# Side-chain replacements in an antibody Fv against a Xanthobacter 2Fe-2S protein

The starting design is an antibody Fv, with heavy (HC) and light (LC) variable domains numbered sequentially along each chain. Its target is a 2Fe-2S iron-sulfur cluster-binding protein from Xanthobacter.

Target sequence: MARFTVETRSGDRQEVSGRDGASLLKAIRKGGIEELTAQCGGGCACATCHVFVTFPAGLAAPQISPGESRMLATSAARSLASRLACQLKLEPAMEGMVVVIAPGEPGSF

Starting design: VH: QVQLKESGPGLVAPSQSLSITCTVSGFSLTSYAVHWVRQPPGKGLEWLGVIYYKGNTRYNSALMSRLSINRDNSKSQVFLKLNSLQTDDTAIYYCARGGPYGSRYFDYWGQGTLVTVSA VL: DIQMTQSPASLSASVGETVTITCRASENIIDFLAWYQHKQGKSPQLLVYNMIRLAEGVPSRFSGSGSGTQFSLKINSLQPEDFGSYYCQHYFDPPYTFGGGTKLEIK

Here is the predicted structure of the unmutated complex.
Amino acid sequence: MARFTVETRSGDRQEVSGRDGASLLKAIRKGGIEELTAQCGGGCACATCHVFVTFPAGLAAPQISPGESRMLATSAARSLASRLACQLKLEPAMEGMVVVIAPGEPGSF
Amino acid sequence: QVQLKESGPGLVAPSQSLSITCTVSGFSLTSYAVHWVRQPPGKGLEWLGVIYYKGNTRYNSALMSRLSINRDNSKSQVFLKLNSLQTDDTAIYYCARGGPYGSRYFDYWGQGTLVTVSA
Amino acid sequence: DIQMTQSPASLSASVGETVTITCRASENIIDFLAWYQHKQGKSPQLLVYNMIRLAEGVPSRFSGSGSGTQFSLKINSLQPEDFGSYYCQHYFDPPYTFGGGTKLEIK
């Protein structure tokens, strides 16, 4: 179980929790934050589940696969903190991380 | 075309309240955040706060006891109110649009309005 | 609060020169940093966001770089329209503070 902060595009912050091994995307959506979408259904074929993640001190950021990196490269909002929420699996070491929902695509509002 | 324009009182006495109106055009306040920034004479820029597209606000903690931001979406106006003015509140006040789709950097700024706090 | 320390405070340069302005954050802000140009009598204008990305319409002679706490704005082949003041700003966590500014003057 990890508890973490999610900040929406409107600046609202909400605590979200999820089970070990659950995707970050599913945990955020179960928390009632519907603005984070996954048009490809979480198949790493789009960048609509784009978030910025600040991991807790001492945790090395999980590896970004070539497929995730390729999808993120399509976003004008890409940052060094960028992840696709569908590609992150929750683990206890992520307790206290901060997740910021990235700017939406045109028309995704 | 995106424009923002500030309108303020010019001169205000200490201990009174400042009210500035930011009138926007070319975008909807329900789709973009608006930020407030000030620049005291000869000094740098200071972020004051934001009103997000849903109408919720966040303020610079140094000013949050005196500062409020409100809006009227139908008039395309955002209002800054700063209470209990002191002479060091003298500054050029700007409103600025947050970037598209929830971005947090400012892509368009108003021209600014000078407010002088003096007895 | 995160403090932004910008240097130099002022800089004189000739047209055609390359200049670099630096900005240091008191905490790691990853790459959530923007650069603005502010000419006297005009509105500030966004140049760079997310550390390295040029805003729409900004000439490619502008470039941003950095890492975590240390950032630079570089202007290659300085043009007459580039003179004015430059500010960095972070947007990692409120308040979204600015650097103290750099005034770029023609030599």

The binder sits mainly on loops. HC CDR-H2 covers target R9 to D12, CDR-H3 reaches target E7, P103, G104 and F109, and the LC lies along target A76 to A81. All structures and outcomes here come from computation rather than measurement. Each design is compared with the parent sequence, the best one up to that point.

## 1. LC D31N

For LC D31N, predicted binding is much lower. In CDR-L1, D31 hydrogen-bonds to target S79 and the L80 backbone while resting against both. Asparagine keeps the size but removes the charge and turns an acceptor into a donor, which may disrupt these bonds. The variant has no reliable pose and is dropped.

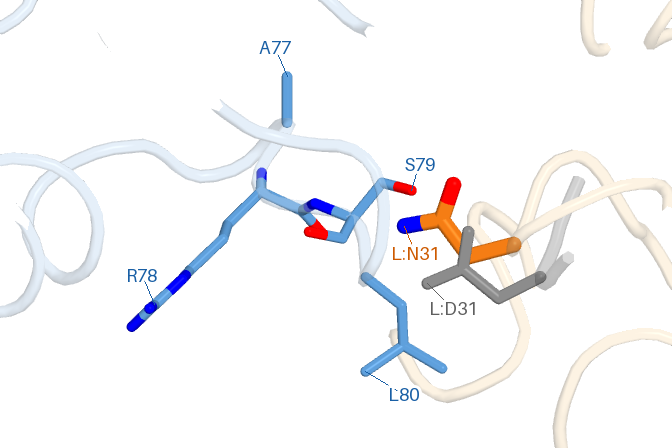
LC D31N laid onto the parent pose near target A77 to L80, with the old side chain gray, the new one orange and target residues blue. Only one of the repeated predictions is pictured each time, with dashes for its possible hydrogen bonds; the discussion ignores those that don't recur across predictions.

## 2. HC Y52R/Y53R/Y101W

The HC Y52R/Y53R/Y101W variant is predicted to bind far less well. The CDR-H2 tyrosines cover target R9 to G11, and HC Y101 meets target P103, G104 and F109. Arginines near target R9 could be repelled, but with no dependable pose, no single replacement can be blamed.

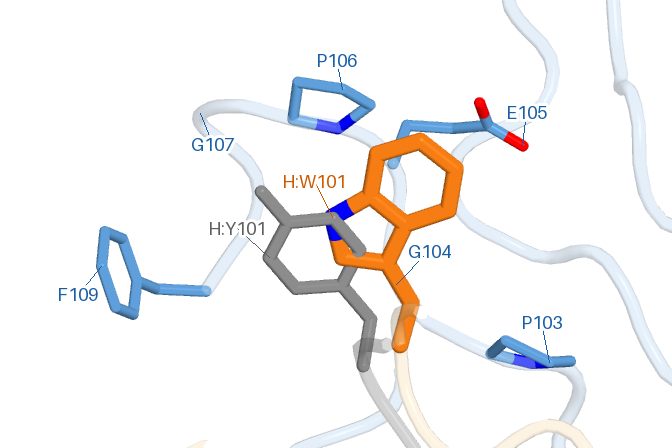
HC Y101W beside target P103 to G107 and F109.

## 3. HC Y53L

Carrying HC Y53L, the binder underperforms the parent sequence in modelled binding. The tyrosine lies against target R9 and S10, whereas leucine makes no lasting contact, suggesting that the ring's reach matters. HC Y101 also loses target F109, and LC Y49 its bond to the target A76 backbone.

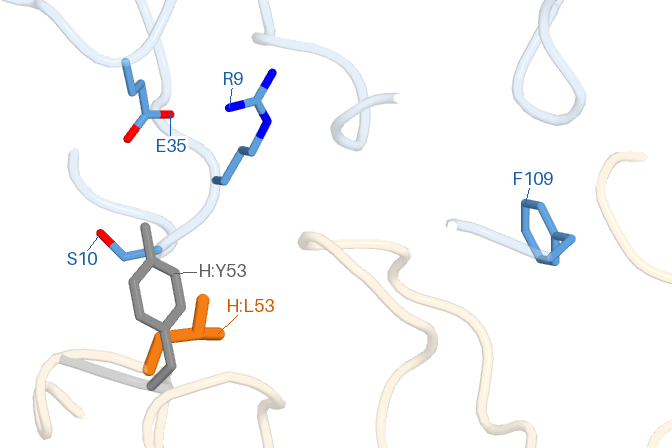
HC Y53L with target R9, S10, E35 and F109.

## 4. LC D31Y

If the binder takes on LC D31Y, its predicted engagement is severely impaired. A bulky ring replaces the carboxylate that bonds to target S79 and L80, and no convincing pose emerges. Since the similarly sized asparagine also fares badly, the carboxylate itself probably matters.

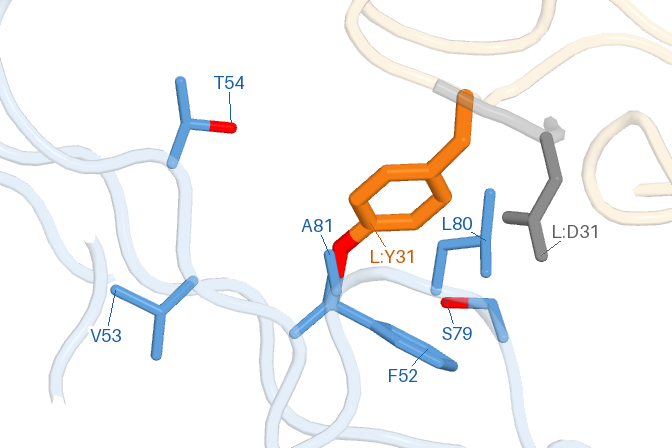
LC D31Y with target F52 to T54 and S79 to A81.

## 5. HC Y53V/G102E and LC F32L

The prediction for HC Y53V/G102E with LC F32L is far worse. The design removes the rings facing target R9 and S10 (HC Y53) and target F52, S79 and A81 (LC F32). It also adds an acid where glycine only grazes target R9 and P103. The pose is uncertain, and the effects cannot be separated.

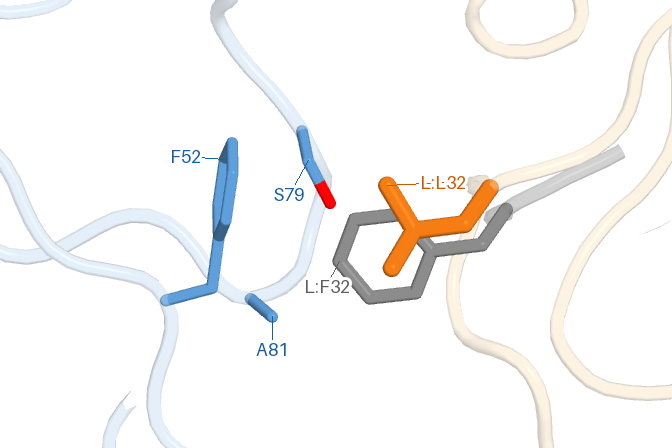
LC F32L laid onto the parent pose beside target F52, S79 and A81.

## 6. LC R53V

With LC R53V, predicted affinity falls sharply. This CDR-L2 arginine leans on target A76 and hydrogen-bonds to the R78 backbone. Valine is short and has no side-chain donor, which may explain why no trustworthy pose is found.

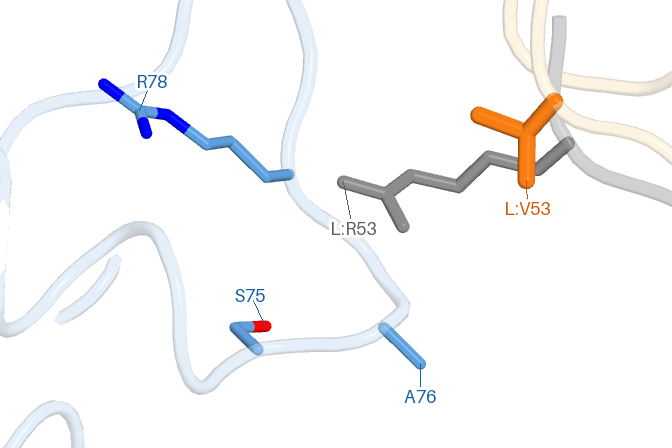
LC R53V with target S75, A76 and R78.

## 7. HC Y101S

For HC Y101S, computed binding is steady. Serine gives up the ring's packing against target P103, G104 and F109 but keeps the backbone-to-backbone hydrogen bond with G104. The main chain therefore seems to matter more here than the ring. The parent sequence is retained.

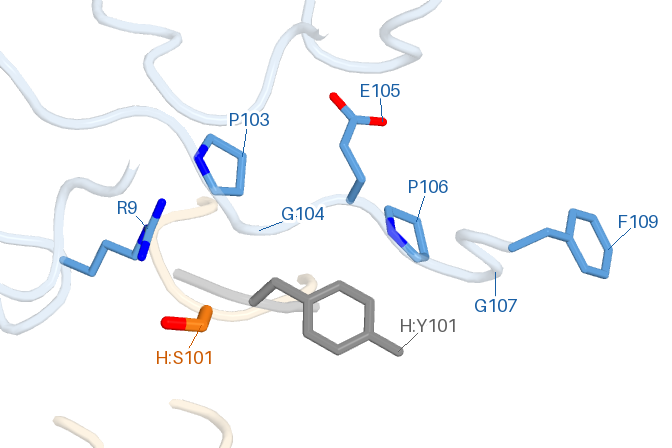
HC Y101S with target R9, P103 to G107 and F109.

## 8. LC P94I

The LC P94I variant is expected to bind the target better. Neither residue at this CDR-L3 position holds a target contact, and HC R104 loses its salt bridge to target E7, so the contacts do not explain the gain. This design becomes the parent sequence.

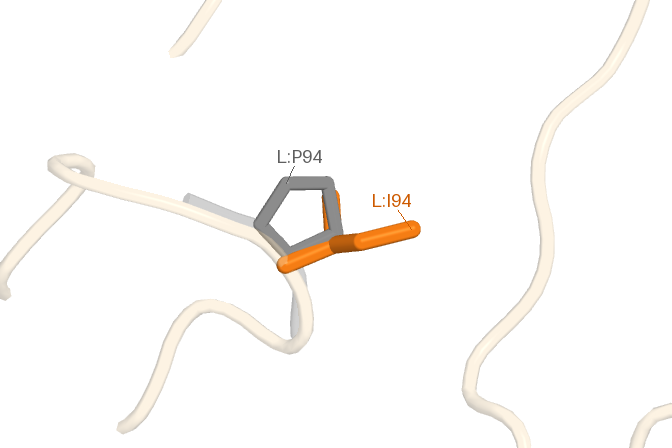
LC P94I, with no target residue close enough to draw.

## 9. LC R53Y

Bearing LC R53Y, the binder trails the parent sequence in predicted binding. Arginine here touches target A76 and bonds to its backbone, while tyrosine only brushes target R78. The salt bridge from HC R104 to target E7 returns but does not compensate. As with valine, the loss of a long, flexible donor is a plausible cause.

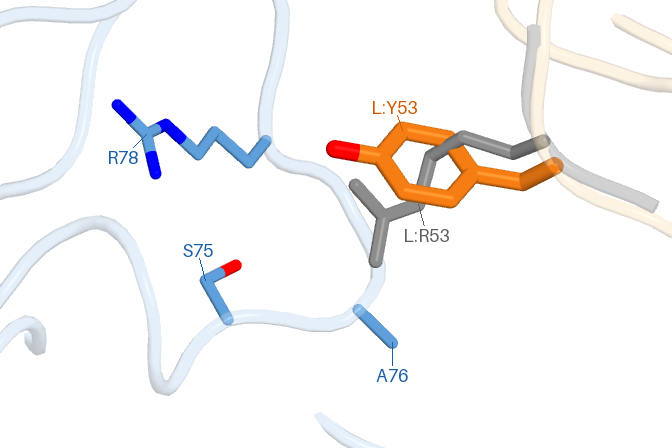
LC R53Y with target S75, A76 and R78.

## 10. HC P100A

If the binder takes on HC P100A, its engagement will likely be preserved. This CDR-H3 proline skims target P103 and F109, and alanine skims P103 and G104, so little packing appears to be at stake. The replacement is not carried forward.

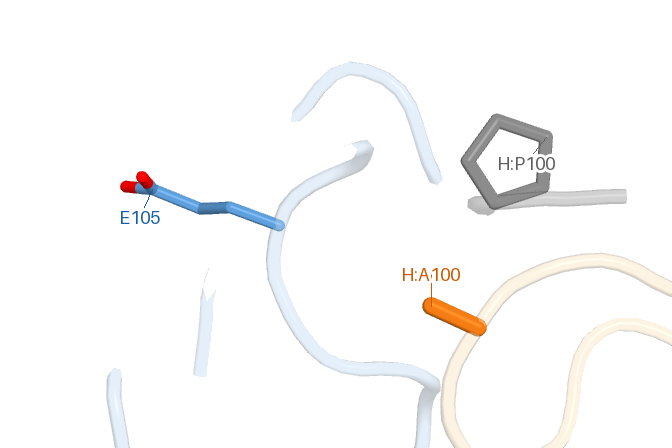
HC P100A near target E105, with the old binder laid onto the new pose.

## 11. HC G99Y

The predicted effect of HC G99Y is neutral. Neither glycine nor tyrosine keeps a target contact from this CDR-H3 position. Elsewhere, HC Y32 meets target P106, HC P100 meets target P103, and HC R104 pairs with target E7, without net benefit. The parent sequence stands.

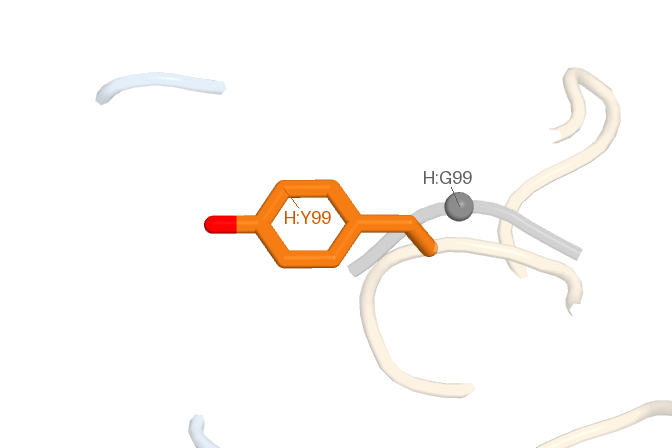
HC G99Y, with no target residue within drawing range.

## 12. HC Y52F/Y101W and LC R53E

When HC Y52F/Y101W and LC R53E are introduced together, modelled affinity drops steeply. HC Y52 loses its hydroxyl beside target S10 and G11, and the HC 101 ring, here against target A76, A77 and P106, grows. Glutamate cannot donate the bond LC R53 makes to the target A76 backbone. That fits the earlier LC R53 results, but no replacement is isolated and the pose is unresolved.

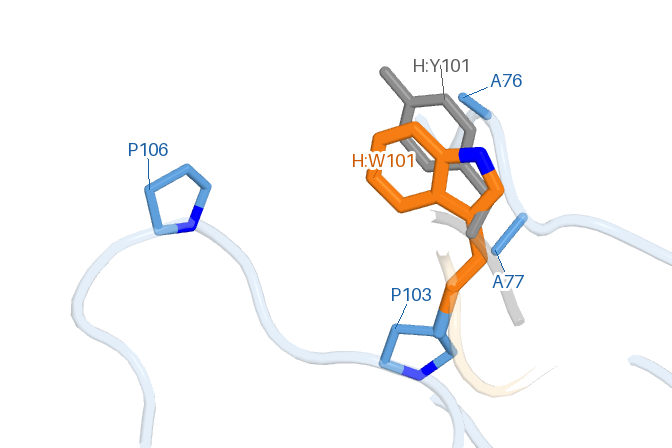
HC Y101W with target A76, A77, P103 and P106.

## 13. HC Y53T

For HC Y53T, predicted binding is lower. Threonine keeps none of the tyrosine's contacts with target R9, S10 and F109. HC K54 also leaves target S10, and LC Y49 loses its bond to target A76. With both leucine and threonine falling short, the position appears to need a large ring.

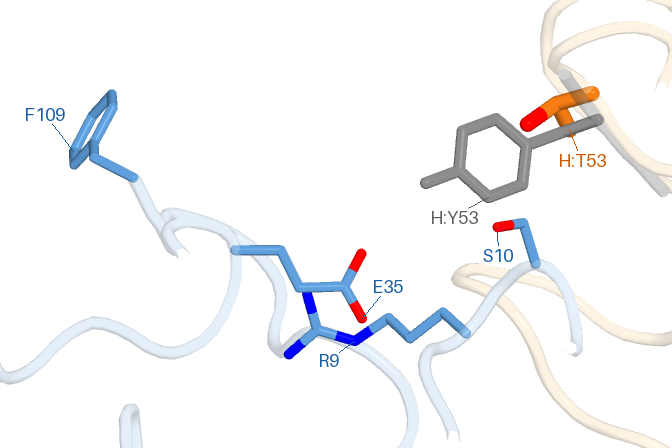
HC Y53T with target R9, S10, E35 and F109.

## 14. HC S103A

The HC S103A variant is predicted to be a better binder. Serine in CDR-H3 has only glancing contact with target R9, whereas alanine settles against target P103, whose nonpolar ring plausibly suits a methyl group. Neighbouring HC R104 regains its salt bridge to target E7 and bonds to the target T8 backbone. This design becomes the parent sequence.

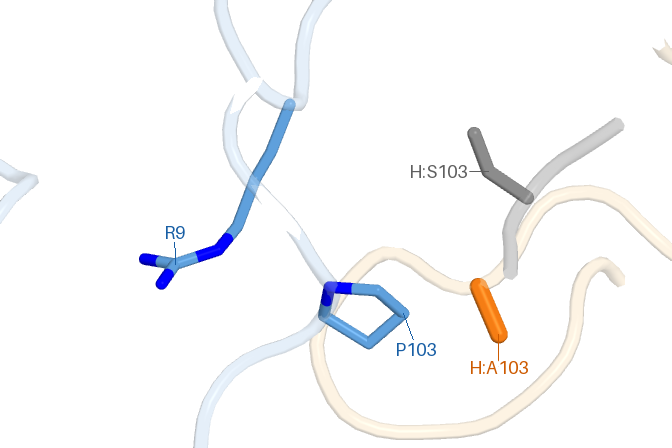
HC S103A with target R9 and P103.

## 15. HC P100A

On this background, the binder with HC P100A underperforms the parent sequence in computed binding. Both residues merely graze target P103, but HC R104 loses its bond to the target T8 backbone. Proline may help hold a loop shape that matters only once HC A103 is present, which would fit the earlier neutral result.

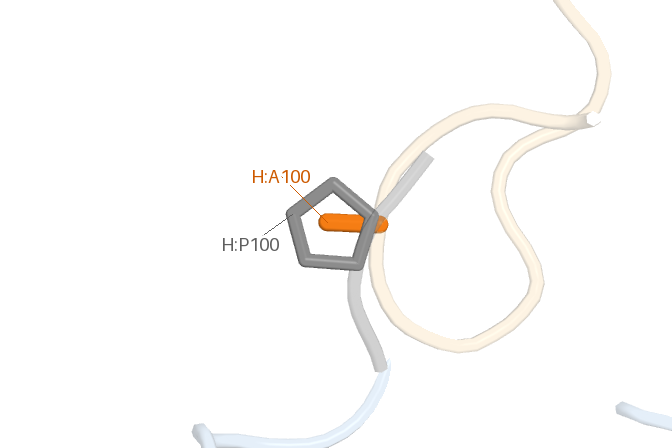
HC P100A, with no target residue near enough to show.

## 16. LC I30N

If the binder takes on LC I30N, its engagement is expected to be greatly impaired. In CDR-L1, isoleucine rests on target L80 and A81, while polar asparagine keeps only A81. LC F32 loses target A81, and the bonds from LC N50 to target R78 and HC R104 to target T8 disappear. Hydrophobic contact with L80 probably steadies the wider interface.

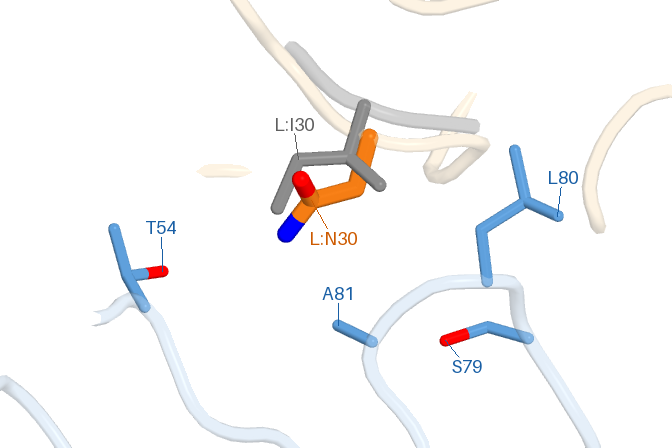
LC I30N with target T54, S79, L80 and A81.

## 17. HC N56K/R58Q and LC N50Y

The prediction for HC N56K/R58Q with LC N50Y is worse. HC K56 trades a bond to the target S10 backbone for one to G11 and a salt bridge with D12, while HC Q58 loses the arginine's bond to G11. LC Y50 lies against target F52, A77 and S79 but gives up backbone bonds to A77 and R78.

LC Y49 and R53 also lose their bonds to target A76, although R53 gains one to target R78 and HC Y53 reaches target F109. The lost bonds may outweigh the new contacts, but no replacement is isolated.

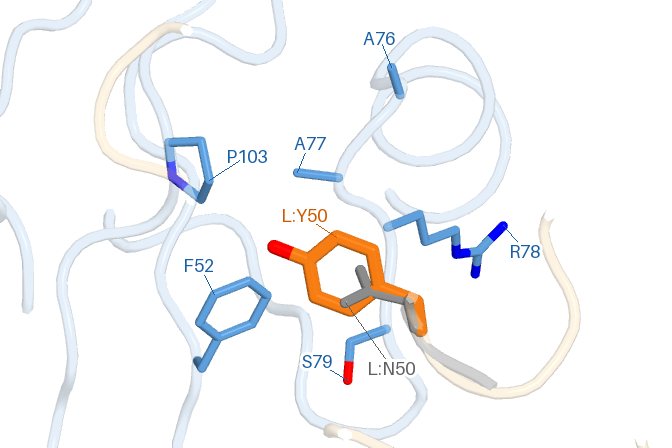
LC N50Y with target F52, A76 to S79 and P103.

## 18. HC Y32R/G99Y/Y101D

With HC Y32R/G99Y/Y101D, predicted affinity rises. Position 32, in CDR-H1, makes no stable target contact before or after. HC Y99 now rests on target P106 and bonds to the G107 backbone, and HC P100 gains contact with target G104 to P106. HC D101 gives up the ring's packing, keeps the backbone bond to target G104 and lies against target R9, a plausible partner for an acid.

HC Y53 loses target R9, and HC R104 its bond to target T8. Because G99Y alone was neutral on an earlier parent, the smaller residue at 101 may let CDR-H3 settle differently, but credit belongs to the combination, which is carried forward.

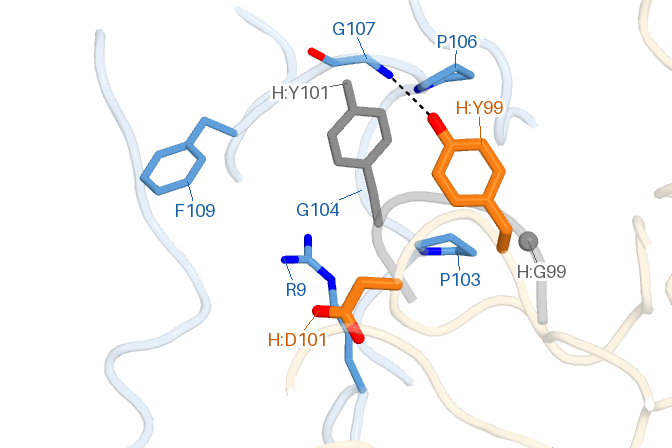
HC Y101D and G99Y with target R9, P103, G104, P106, G107 and F109.

## What the target favors

The best design carries HC Y32R/G99Y/Y101D/S103A and LC P94I. It has a confidently modelled interface and is predicted to bind far better than the starting design.

Final design: VH: QVQLKESGPGLVAPSQSLSITCTVSGFSLTSRAVHWVRQPPGKGLEWLGVIYYKGNTRYNSALMSRLSINRDNSKSQVFLKLNSLQTDDTAIYYCARGYPDGARYFDYWGQGTLVTVSA VL: DIQMTQSPASLSASVGETVTITCRASENIIDFLAWYQHKQGKSPQLLVYNMIRLAEGVPSRFSGSGSGTQFSLKINSLQPEDFGSYYCQHYFDIPYTFGGGTKLEIK

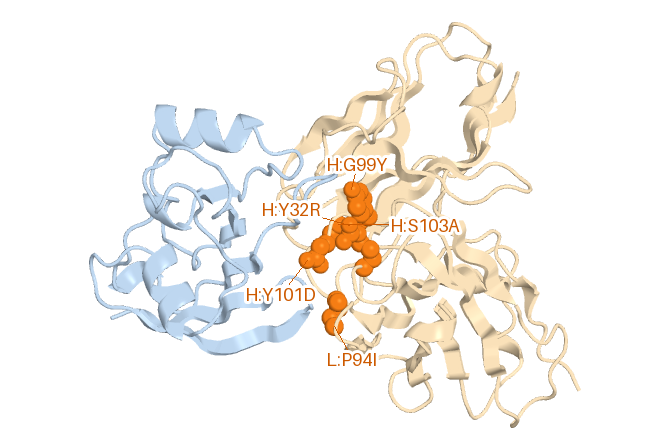
The final complex, with the target pale blue, the binder pale orange and side chains that differ from the start as orange spheres.

Along target S75 to A81, the predictions favor a hydrophobic LC I30, a carboxylate at LC D31 and a long hydrogen-bond donor at LC R53. LC F32 and N50 also serve this patch, though neither is tested alone. Near target S10, the tyrosine at HC 53 is preferred, flanked by HC Y52 and by HC K54 and N56, which engage target D12.

Along target P103 to G107, the predictions favor a small nonpolar HC A103, proline at HC 100 and the backbone bond from HC 101, whose ring is dispensable. HC Y99 is favorable only as part of a combination, and the benefit of LC I94 is unexplained. The changes to avoid are a polar residue against target L80, a smaller nonaromatic side chain at HC 53, and removal of the LC side chains that hydrogen-bond to the target backbone.